The target was a DUF2789 domain-containing protein, of which the sequence used here may represent a single domain. The site addressed by the binder was a surface of helices and loops, with both charged and nonpolar side chains.

Target sequence: MNNPRPRMTHLFEQLGLDASEEAIAEFISTHQLDRDTFINDANYWTDAQRQFIEEKMKSDGEWAIVVDQLNESLHEDSVNQSK

Starting design, a 94-residue minibinder: SGYVTIRYPVPEPGEPDEFVYKEITVDLEELERYLPPEKFAILQRKIARLRLIIAAATDVRSLLRAYWLAGMLLFFLEGLYEEVEEEKERRRRQ

Predicted complex (target, then binder):
């Protein structure tokens, strides 16, 4: 039985954040991370949010893919500055 | 089987385009001994994929991608080591 693949909106819902496309884009643009700061170490998570993220990073499932995608998006500014 | 070592790029603090290499060392014999076979196979696929991505990394973006993917592997390994410790404890109680 195929479970629906988790998407970015599902991750934001699980984190208790507004999951509209506009809210996700706004979150990403305003919460950019330094190159050395992995997503789980961001200073703006609550303890519950951080624990959820770390749990999914430890998994081999599709949630880890979504967390990896968010981590990449949160580093867009740092990557562009290194050009 | 046994130990494998993965050299991966790490961005140099304060140097925008500089990377140094660090190592992940994995005791495959211990993990195979205590993990379900399908979980161990997933680990081996993740290692193989990471090696390919590292080997192809030639610019800042691809080196950062390799760095982040190596970080994801480290978190996956932390979860596996927790499972190994739980399995060792389960076997001691039986």
């Amino acid at each position: 039985m195929n479970n629906p693949r988790p998407r970015m909106t599902h991750l934001f819902e699980q984190l208790g954040l507004d999951a509209s496309e506009e809210a996700i884009a706004e979150f990403i643009s305003t919460h950019q991370l330094d190159r050395d700061t992995f997503i789980n170490d961001a200073n703006y998570w609550t303890d519950a949010q951080r624990q959820f993220i770390e749990e999914k990073m430890k998994s081999d499932g599709e949630w880890a893919i979504v967390v990896d995608q968010l981590n990449e998006s949160l580093h867009e500014d740092s990557v562009n500055q290194s050009k | 089987s046994g130990y494998v070592t993965i050299r991966y790029p790490v961005p140099e603090p304060g140097e925008p385009d500089e990377f140094v290499y660090k190592e992940i060392t994995v005791d495959l014999e211990e993990l195979e001994r205590y993990l379900p076979p399908e979980k161990f196979a997933i680990l081996q696929r993740k290692i193989a994929r990471l090696r390919l991505i590292i080997a192809a990394a030639t610019d800042v973006r691809s080196l950062l991608r390799a760095y982040w993917l190596a970080g994801m592997l480290l978190f996956f390994l932390e979860g596996l080591y927790e499972e190994v410790e739980e399995e060792k404890e389960r076997r001691r109680r039986q």

All structures and all gains or losses in binding were computed predictions, and none was checked by experiment.

In the starting model, the binder's third helix supplied most of the interface. Its Trp68 lay against target Phe38, Glu72, His75 and Val79, Met72 against target Met57 and Ala64, and Phe76 against target Ser59 and Asp60. Binder Arg65 and Glu82 formed salt bridges with target Asp68 and Lys58, respectively. Each design was made from and compared with the reference, meaning the best design up to that point.

## Design 1

Phe19Arg + Met72Ala left the ranking about the same and was not kept. Binder Phe19, in a loop, had grazed target Arg35, whereas arginine found no steady partner. Shortening Met72 gave up its packing against target Met57 and Ala64 and left only glancing contacts. Elsewhere, binder Pro11 and Pro13 replaced Pro16 at target Arg35, and Arg49 replaced Arg65 at target Asp68, which may have offset the loss.

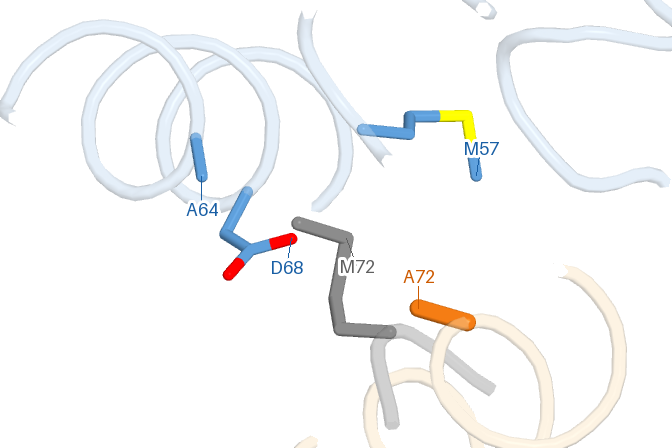
Met72Ala near target Met57, Ala64 and Asp68, with the old side chain in gray, the new one in orange and target residues in blue. Here and below, any dashes link polar atoms that lie close in one sampled model; only those that persist from model to model count as bonds in the text.

## Design 2

With Pro16Val + Tyr67Arg + Trp68Ile, the design ranked worse than the reference. Binder Pro16 had made a backbone hydrogen bond to target Arg35, and Tyr67 had lightly touched target Arg35 and Asp36. The variant could not be placed reliably on the target. Losing the broad ring of Trp68 was a plausible cause, although the three substitutions were not separated.

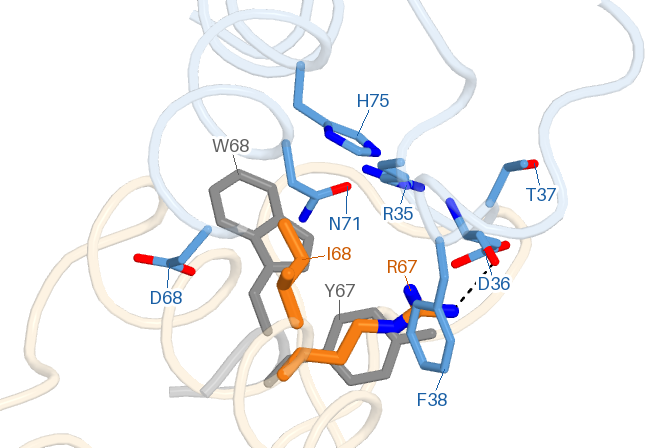
Trp68Ile and Tyr67Arg beside target Arg35, Asp36, Phe38 and His75.

## Design 3

Phe75Arg was about as likely to bind as the reference, by the model, and was not retained. The phenylalanine, on the third helix, had rested against target Asn40, Glu54, Met57 and Lys58. Arginine instead lay on target Phe38 and formed a salt bridge with target Asp41. The new interactions appeared roughly to compensate for the old packing.

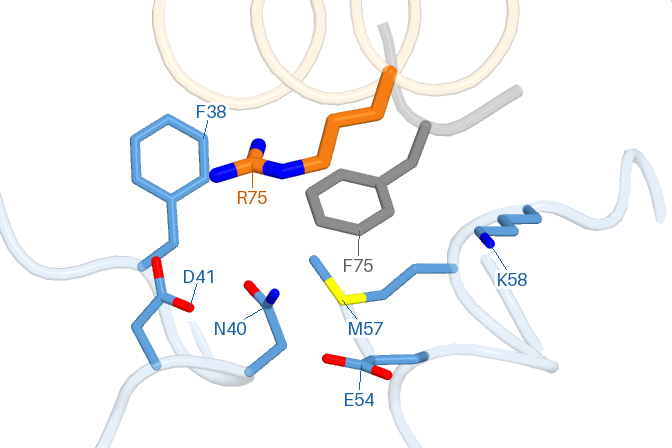
Phe75Arg among target Phe38, Asn40, Asp41, Glu54, Met57 and Lys58.

## Design 4

The loop substitutions Pro16Glu + Phe19Arg ranked better and were carried forward. Binder position 16 lost its backbone hydrogen bond to target Arg35, the glutamate only brushed target Ser82, and Arg19 made no lasting contact. Binder Pro11 and Pro13 engaged target Arg35, and Arg49 took over the salt bridge to target Asp68. Design 1 had shown the same rearrangement without a gain, so the contacts did not explain the improvement.

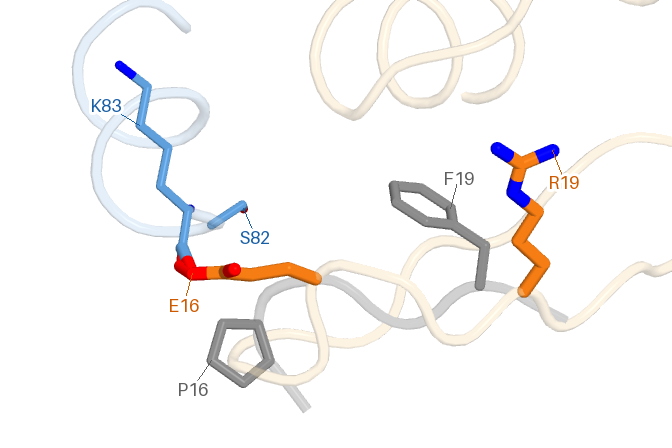
Pro16Glu + Phe19Arg with target Ser82 and Lys83, the old binder superimposed on the new pose.

## Design 5

Trp68Tyr + Gly71Arg + Phe76Tyr made the design more likely to bind, by the model, and it became the reference. All three positions lay on the third helix. Tyr68 kept the hydrogen bond that tryptophan had made to the backbone of target Arg35, along with the packing on target Phe38 and His75, but no longer reached target Glu72 or Val79. Where Gly71 had scarcely met target Phe38, arginine lay against the ring and paired with target Asp41, an arrangement suited to its long aliphatic stem and positive tip. At position 76, phenylalanine's contact with target Lys58 gave way to tyrosine's with target Ser59 and Asp60.

The pose also shifted: binder Glu16 formed a salt bridge with target Arg35, Pro11 moved to target Asp36, and Arg65 regained target Asp68 from Arg49. The gain could not be assigned to any single substitution.

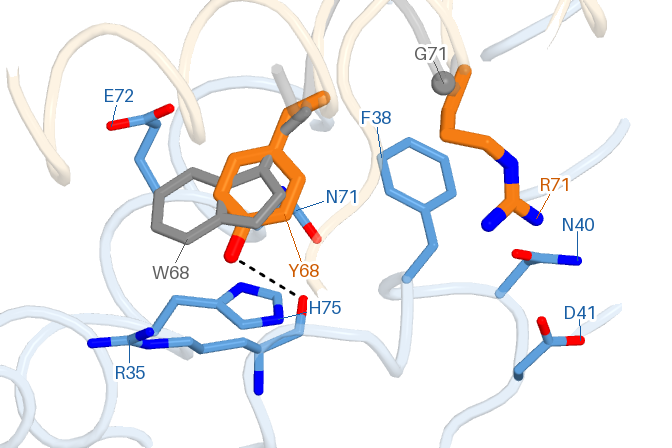
Trp68Tyr and Gly71Arg with target Arg35, Phe38, Asp41, Glu72 and His75.

## Design 6

Ile42Trp + Leu64Ile + Leu69Ile ranked far worse. In the reference, binder Leu64 had rested on target Arg35, while Ile42 and Leu69 had only skimmed target Asp60 and Asp68, respectively. No dependable pose emerged for the variant. A bulky ring on the second helix, or two β-branched residues less suited to the third, may have disturbed the binding face.

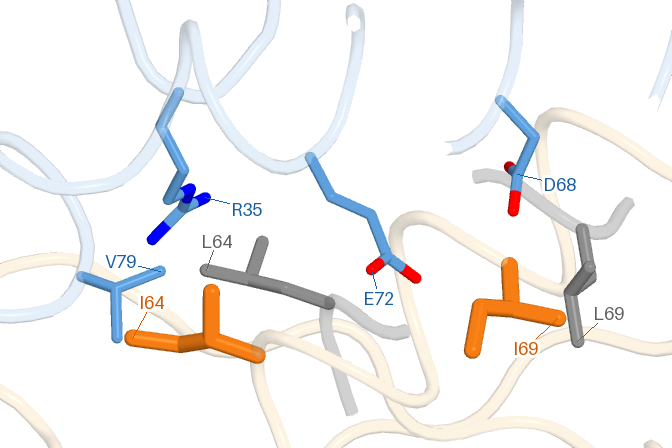
Leu64Ile and Leu69Ile near target Arg35, Asp68, Glu72 and Val79.

## Design 7

The model rated Leu64Val + Arg71Met much less likely to bind, and left its placement uncertain. Methionine could in principle cover target Phe38, but lacked the charge to pair with target Asp41 as Arg71 had. Valine shortened the side chain that had met target Arg35. Either change could have been responsible.

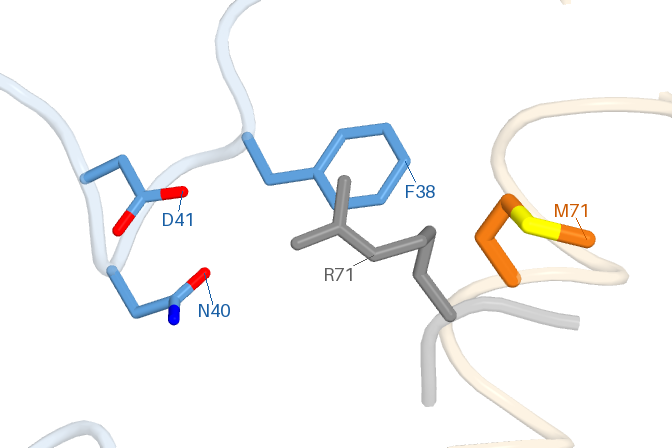
Arg71Met beside target Phe38, Asn40 and Asp41.

## Design 8

Tyr68Trp + Gly79Ser ranked far worse than the reference. Tryptophan again reached target Glu72 and Val79, but lacked the tyrosine's hydrogen bond to the backbone of target Arg35. Ser79 settled against target Lys58, which glycine had hardly touched. The salt bridge from binder Glu16 to target Arg35 disappeared, as did the packing of Phe75 on target Phe38 and of Pro11 on target Asp36. These losses may have outweighed the added packing, though neither substitution was tested alone.

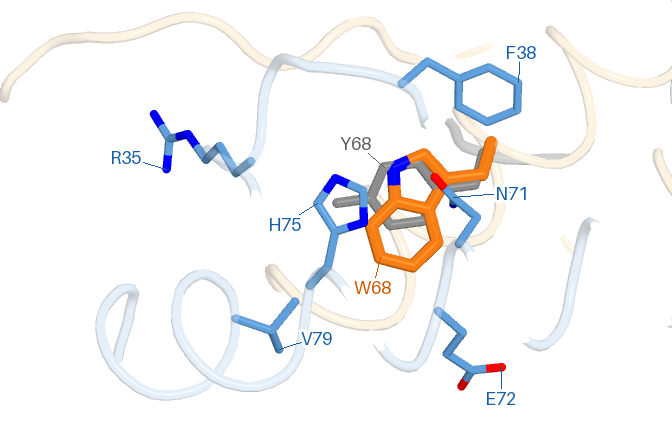
Tyr68Trp among target Arg35, Phe38, Glu72, His75 and Val79.

## Design 9

Val60Tyr + Met72Tyr + Tyr76Glu was far less likely to bind, by the model, and yielded no trustworthy pose. Binder Val60 had contacted target Ser82, and Met72 had fitted against the nonpolar patch of target Phe38, Met57 and Ala64. A rigid tyrosine may have fitted that patch poorly, and glutamate at position 76 would have brought a negative charge close to target Asp60.

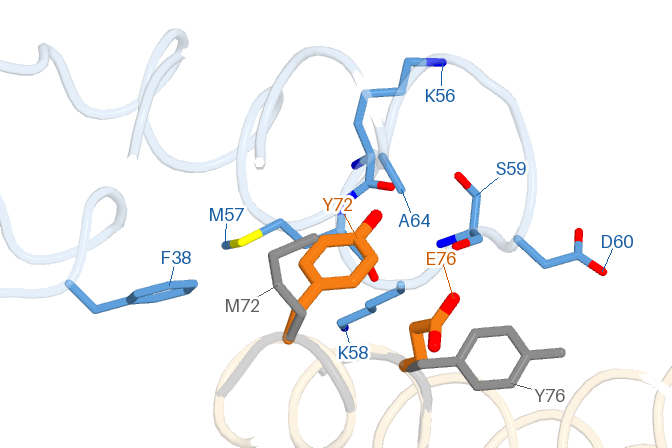
Met72Tyr and Tyr76Glu, overlaid on the earlier pose, with target Phe38, Met57, Ser59, Asp60 and Ala64.

## Design 10

A worse ranking followed Leu64Met + Leu69Arg. Met64 kept the contact with target Arg35 and added target Val79, while Arg69 formed salt bridges with target Asp68 and Glu72. However, binder Arg65 lost its contacts with those same acids, and Pro11 left target Asp36. The new arginine thus seemed to displace an existing partner rather than add to it.

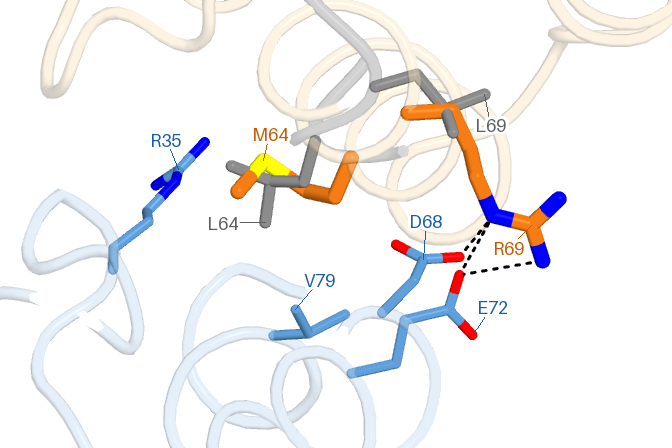
Leu64Met + Leu69Arg with target Arg35, Asp68, Glu72 and Val79.

## Design 11

Phe75Arg + Glu78Arg ranked far worse, and the model could not settle on a binding arrangement. Binder Phe75 had covered target Phe38, Asn40, Glu54 and Met57, and Glu78 had paired with target Lys58, so the charge reversal probably introduced repulsion. Phe75Arg alone had been neutral in design 3, but its partner there, target Asp41, was now engaged by binder Arg71. It may therefore have contributed as well.

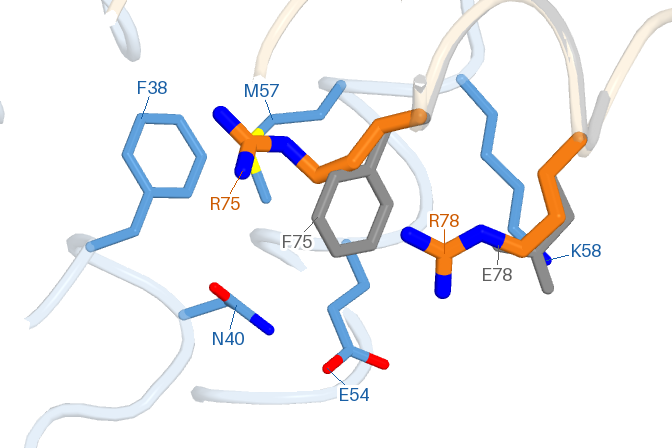
Phe75Arg + Glu78Arg, overlaid on the earlier pose, near target Phe38, Asn40, Glu54, Met57 and Lys58.

## Design 12

By the model, Lys46Ala + Met72Arg + Phe75Asn made binding much less likely. Binder Lys46 had been only marginally in contact with target Asp60, whereas Met72 and Phe75 had both covered target Phe38 and Met57. The variant had no reliable pose. Placing a charged and a small polar side chain over this nonpolar surface was a possible explanation.

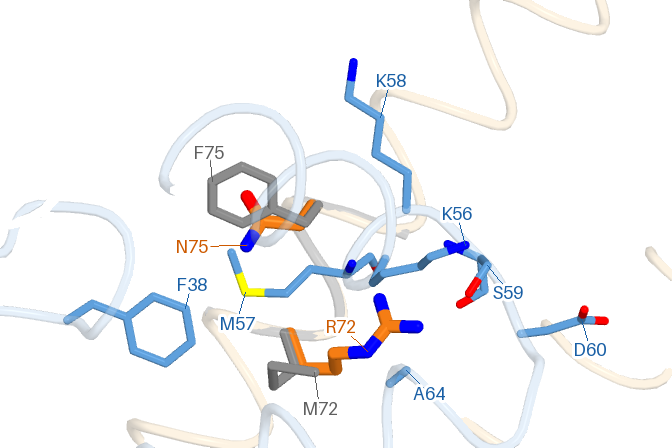
Met72Arg and Phe75Asn, overlaid on the earlier pose, with target Phe38, Met57, Lys58 and Ala64.

## Design 13

Ile42Arg ranked better and was adopted into the reference. From the second helix, isoleucine had just reached target Asp60. The longer, positively charged arginine packed against that residue and formed a salt bridge with it, and binder Lys46, one turn away, gained a salt bridge to the same aspartate. As the only substitution, Ile42Arg accounted for the gain, probably by complementing the charge of this target loop.

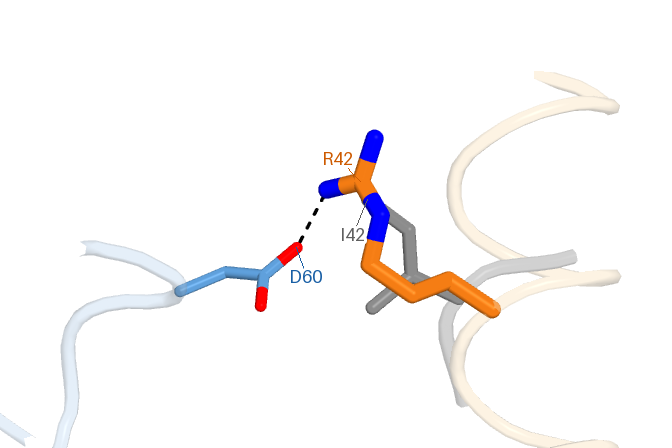
Ile42Arg beside target Asp60.

## Design 14

Tyr76Asp left the design far less likely to bind, by the model. Tyrosine had lain against target Ser59 and Asp60, and with aspartate no credible pose was found. The substitution removed an aromatic surface and put an acid near target Asp60, so lost packing and charge repulsion were both likely causes. Design 9, with glutamate here, was consistent with this reading.

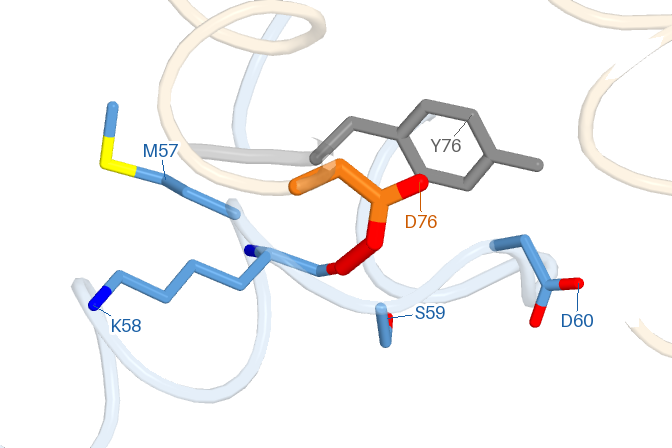
Tyr76Asp near target Met57, Lys58, Ser59 and Asp60.

## Design 15

The pair Tyr68Thr + Arg71Glu ranked far worse and could not be positioned with confidence. Threonine was probably too small to span target Phe38 and His75 as tyrosine had. Glutamate would have faced target Asp41 with a like charge. As in design 7, the loss of binder Arg71 came with another substitution, so its share remained unknown.

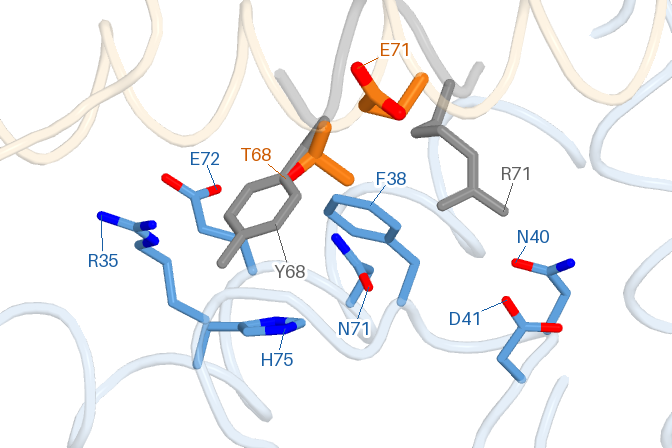
Tyr68Thr + Arg71Glu with target Arg35, Phe38, Asp41 and His75.

## Design 16

Leu64Phe ranked far worse than the reference. Leucine had by now been contacting both target Arg35 and Val79, and phenylalanine kept these and added target Ser82. Elsewhere, binder Pro11 lost its packing on target Arg35 and Asp36, and Arg65 its packing on target Glu72. The larger ring may have gained local contact at the expense of the neighboring fit.

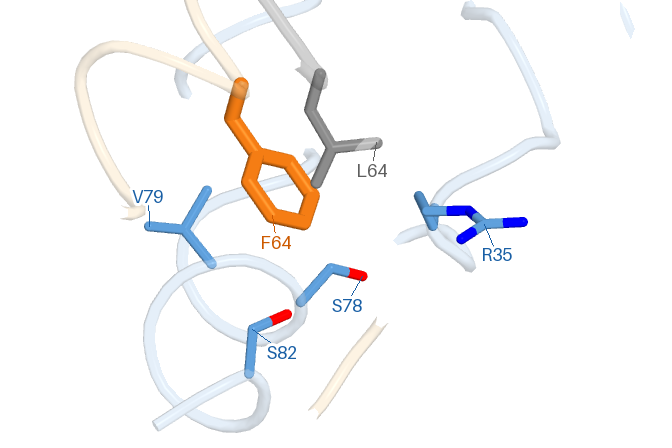
Leu64Phe among target Arg35, Ser78, Val79 and Ser82.

## Design 17

With Arg61Phe + Met72Asn + Gly79Glu, the model judged binding much less likely. Binder Arg61 had rested on target Val79 and hydrogen-bonded to target Asn80, a bond that a phenylalanine side chain could not make. Asparagine offered a shorter, polar group to the patch that Met72 had covered, and glutamate added bulk near target Lys58. Without a reliable pose, the effects could not be distinguished.

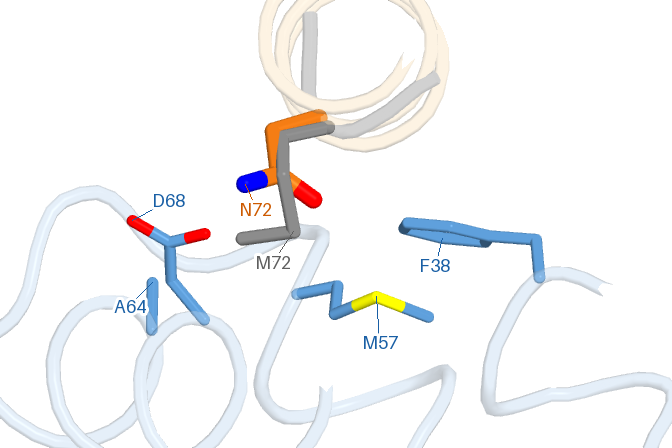
Met72Asn, overlaid on the earlier pose, with target Phe38, Met57, Ala64 and Asp68.

## Best design and target preferences

Design 13 was the best overall and ranked far better than the start, with a confidently predicted interface. It carried Pro16Glu + Phe19Arg + Ile42Arg + Trp68Tyr + Gly71Arg + Phe76Tyr.

Final sequence: SGYVTIRYPVPEPGEEDERVYKEITVDLEELERYLPPEKFARLQRKIARLRLIIAAATDVRSLLRAYYLARMLLFYLEGLYEEVEEEKERRRRQ

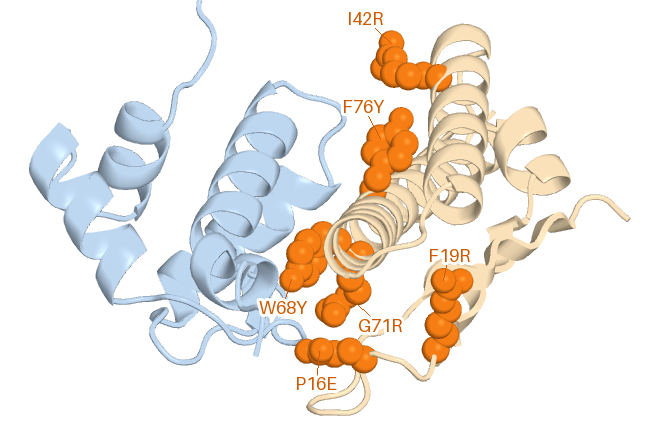
The final complex, with the target in pale blue, the binder in pale orange and side chains that differ from the start as orange spheres.

The predictions favored a binder helix with aromatic and nonpolar side chains at the center of the interface. Binder Tyr68, Met72 and Phe75 surrounded target Phe38, the latter two also covering target Met57, while Tyr76 lay on target Ser59 and Asp60. Alanine at binder position 72 and arginine at 75 were tolerated in the starting background, so neither original residue was shown to be indispensable.

Around this center, the predictions favored complementary charges: binder Arg42 and Lys46 at target Asp60, Arg71 at target Asp41, Arg65 at target Asp68 and Glu72, and binder Glu78 and Glu82 at target Lys58. Of these, only Arg42 was supported by a single substitution. At the edge, binder Arg61 hydrogen-bonded to target Asn80, and a medium-sized leucine at position 64 fitted against target Arg35 and Val79.

The clearest things to avoid in the binder, by the model, were aspartate at position 76 and phenylalanine at 64. Combined substitutions argued more tentatively against losing the ring at 68 or the positive charge at 71, placing polar or bulky residues at 72, reversing the charge at 78, and adding an arginine that competed for target acids already paired.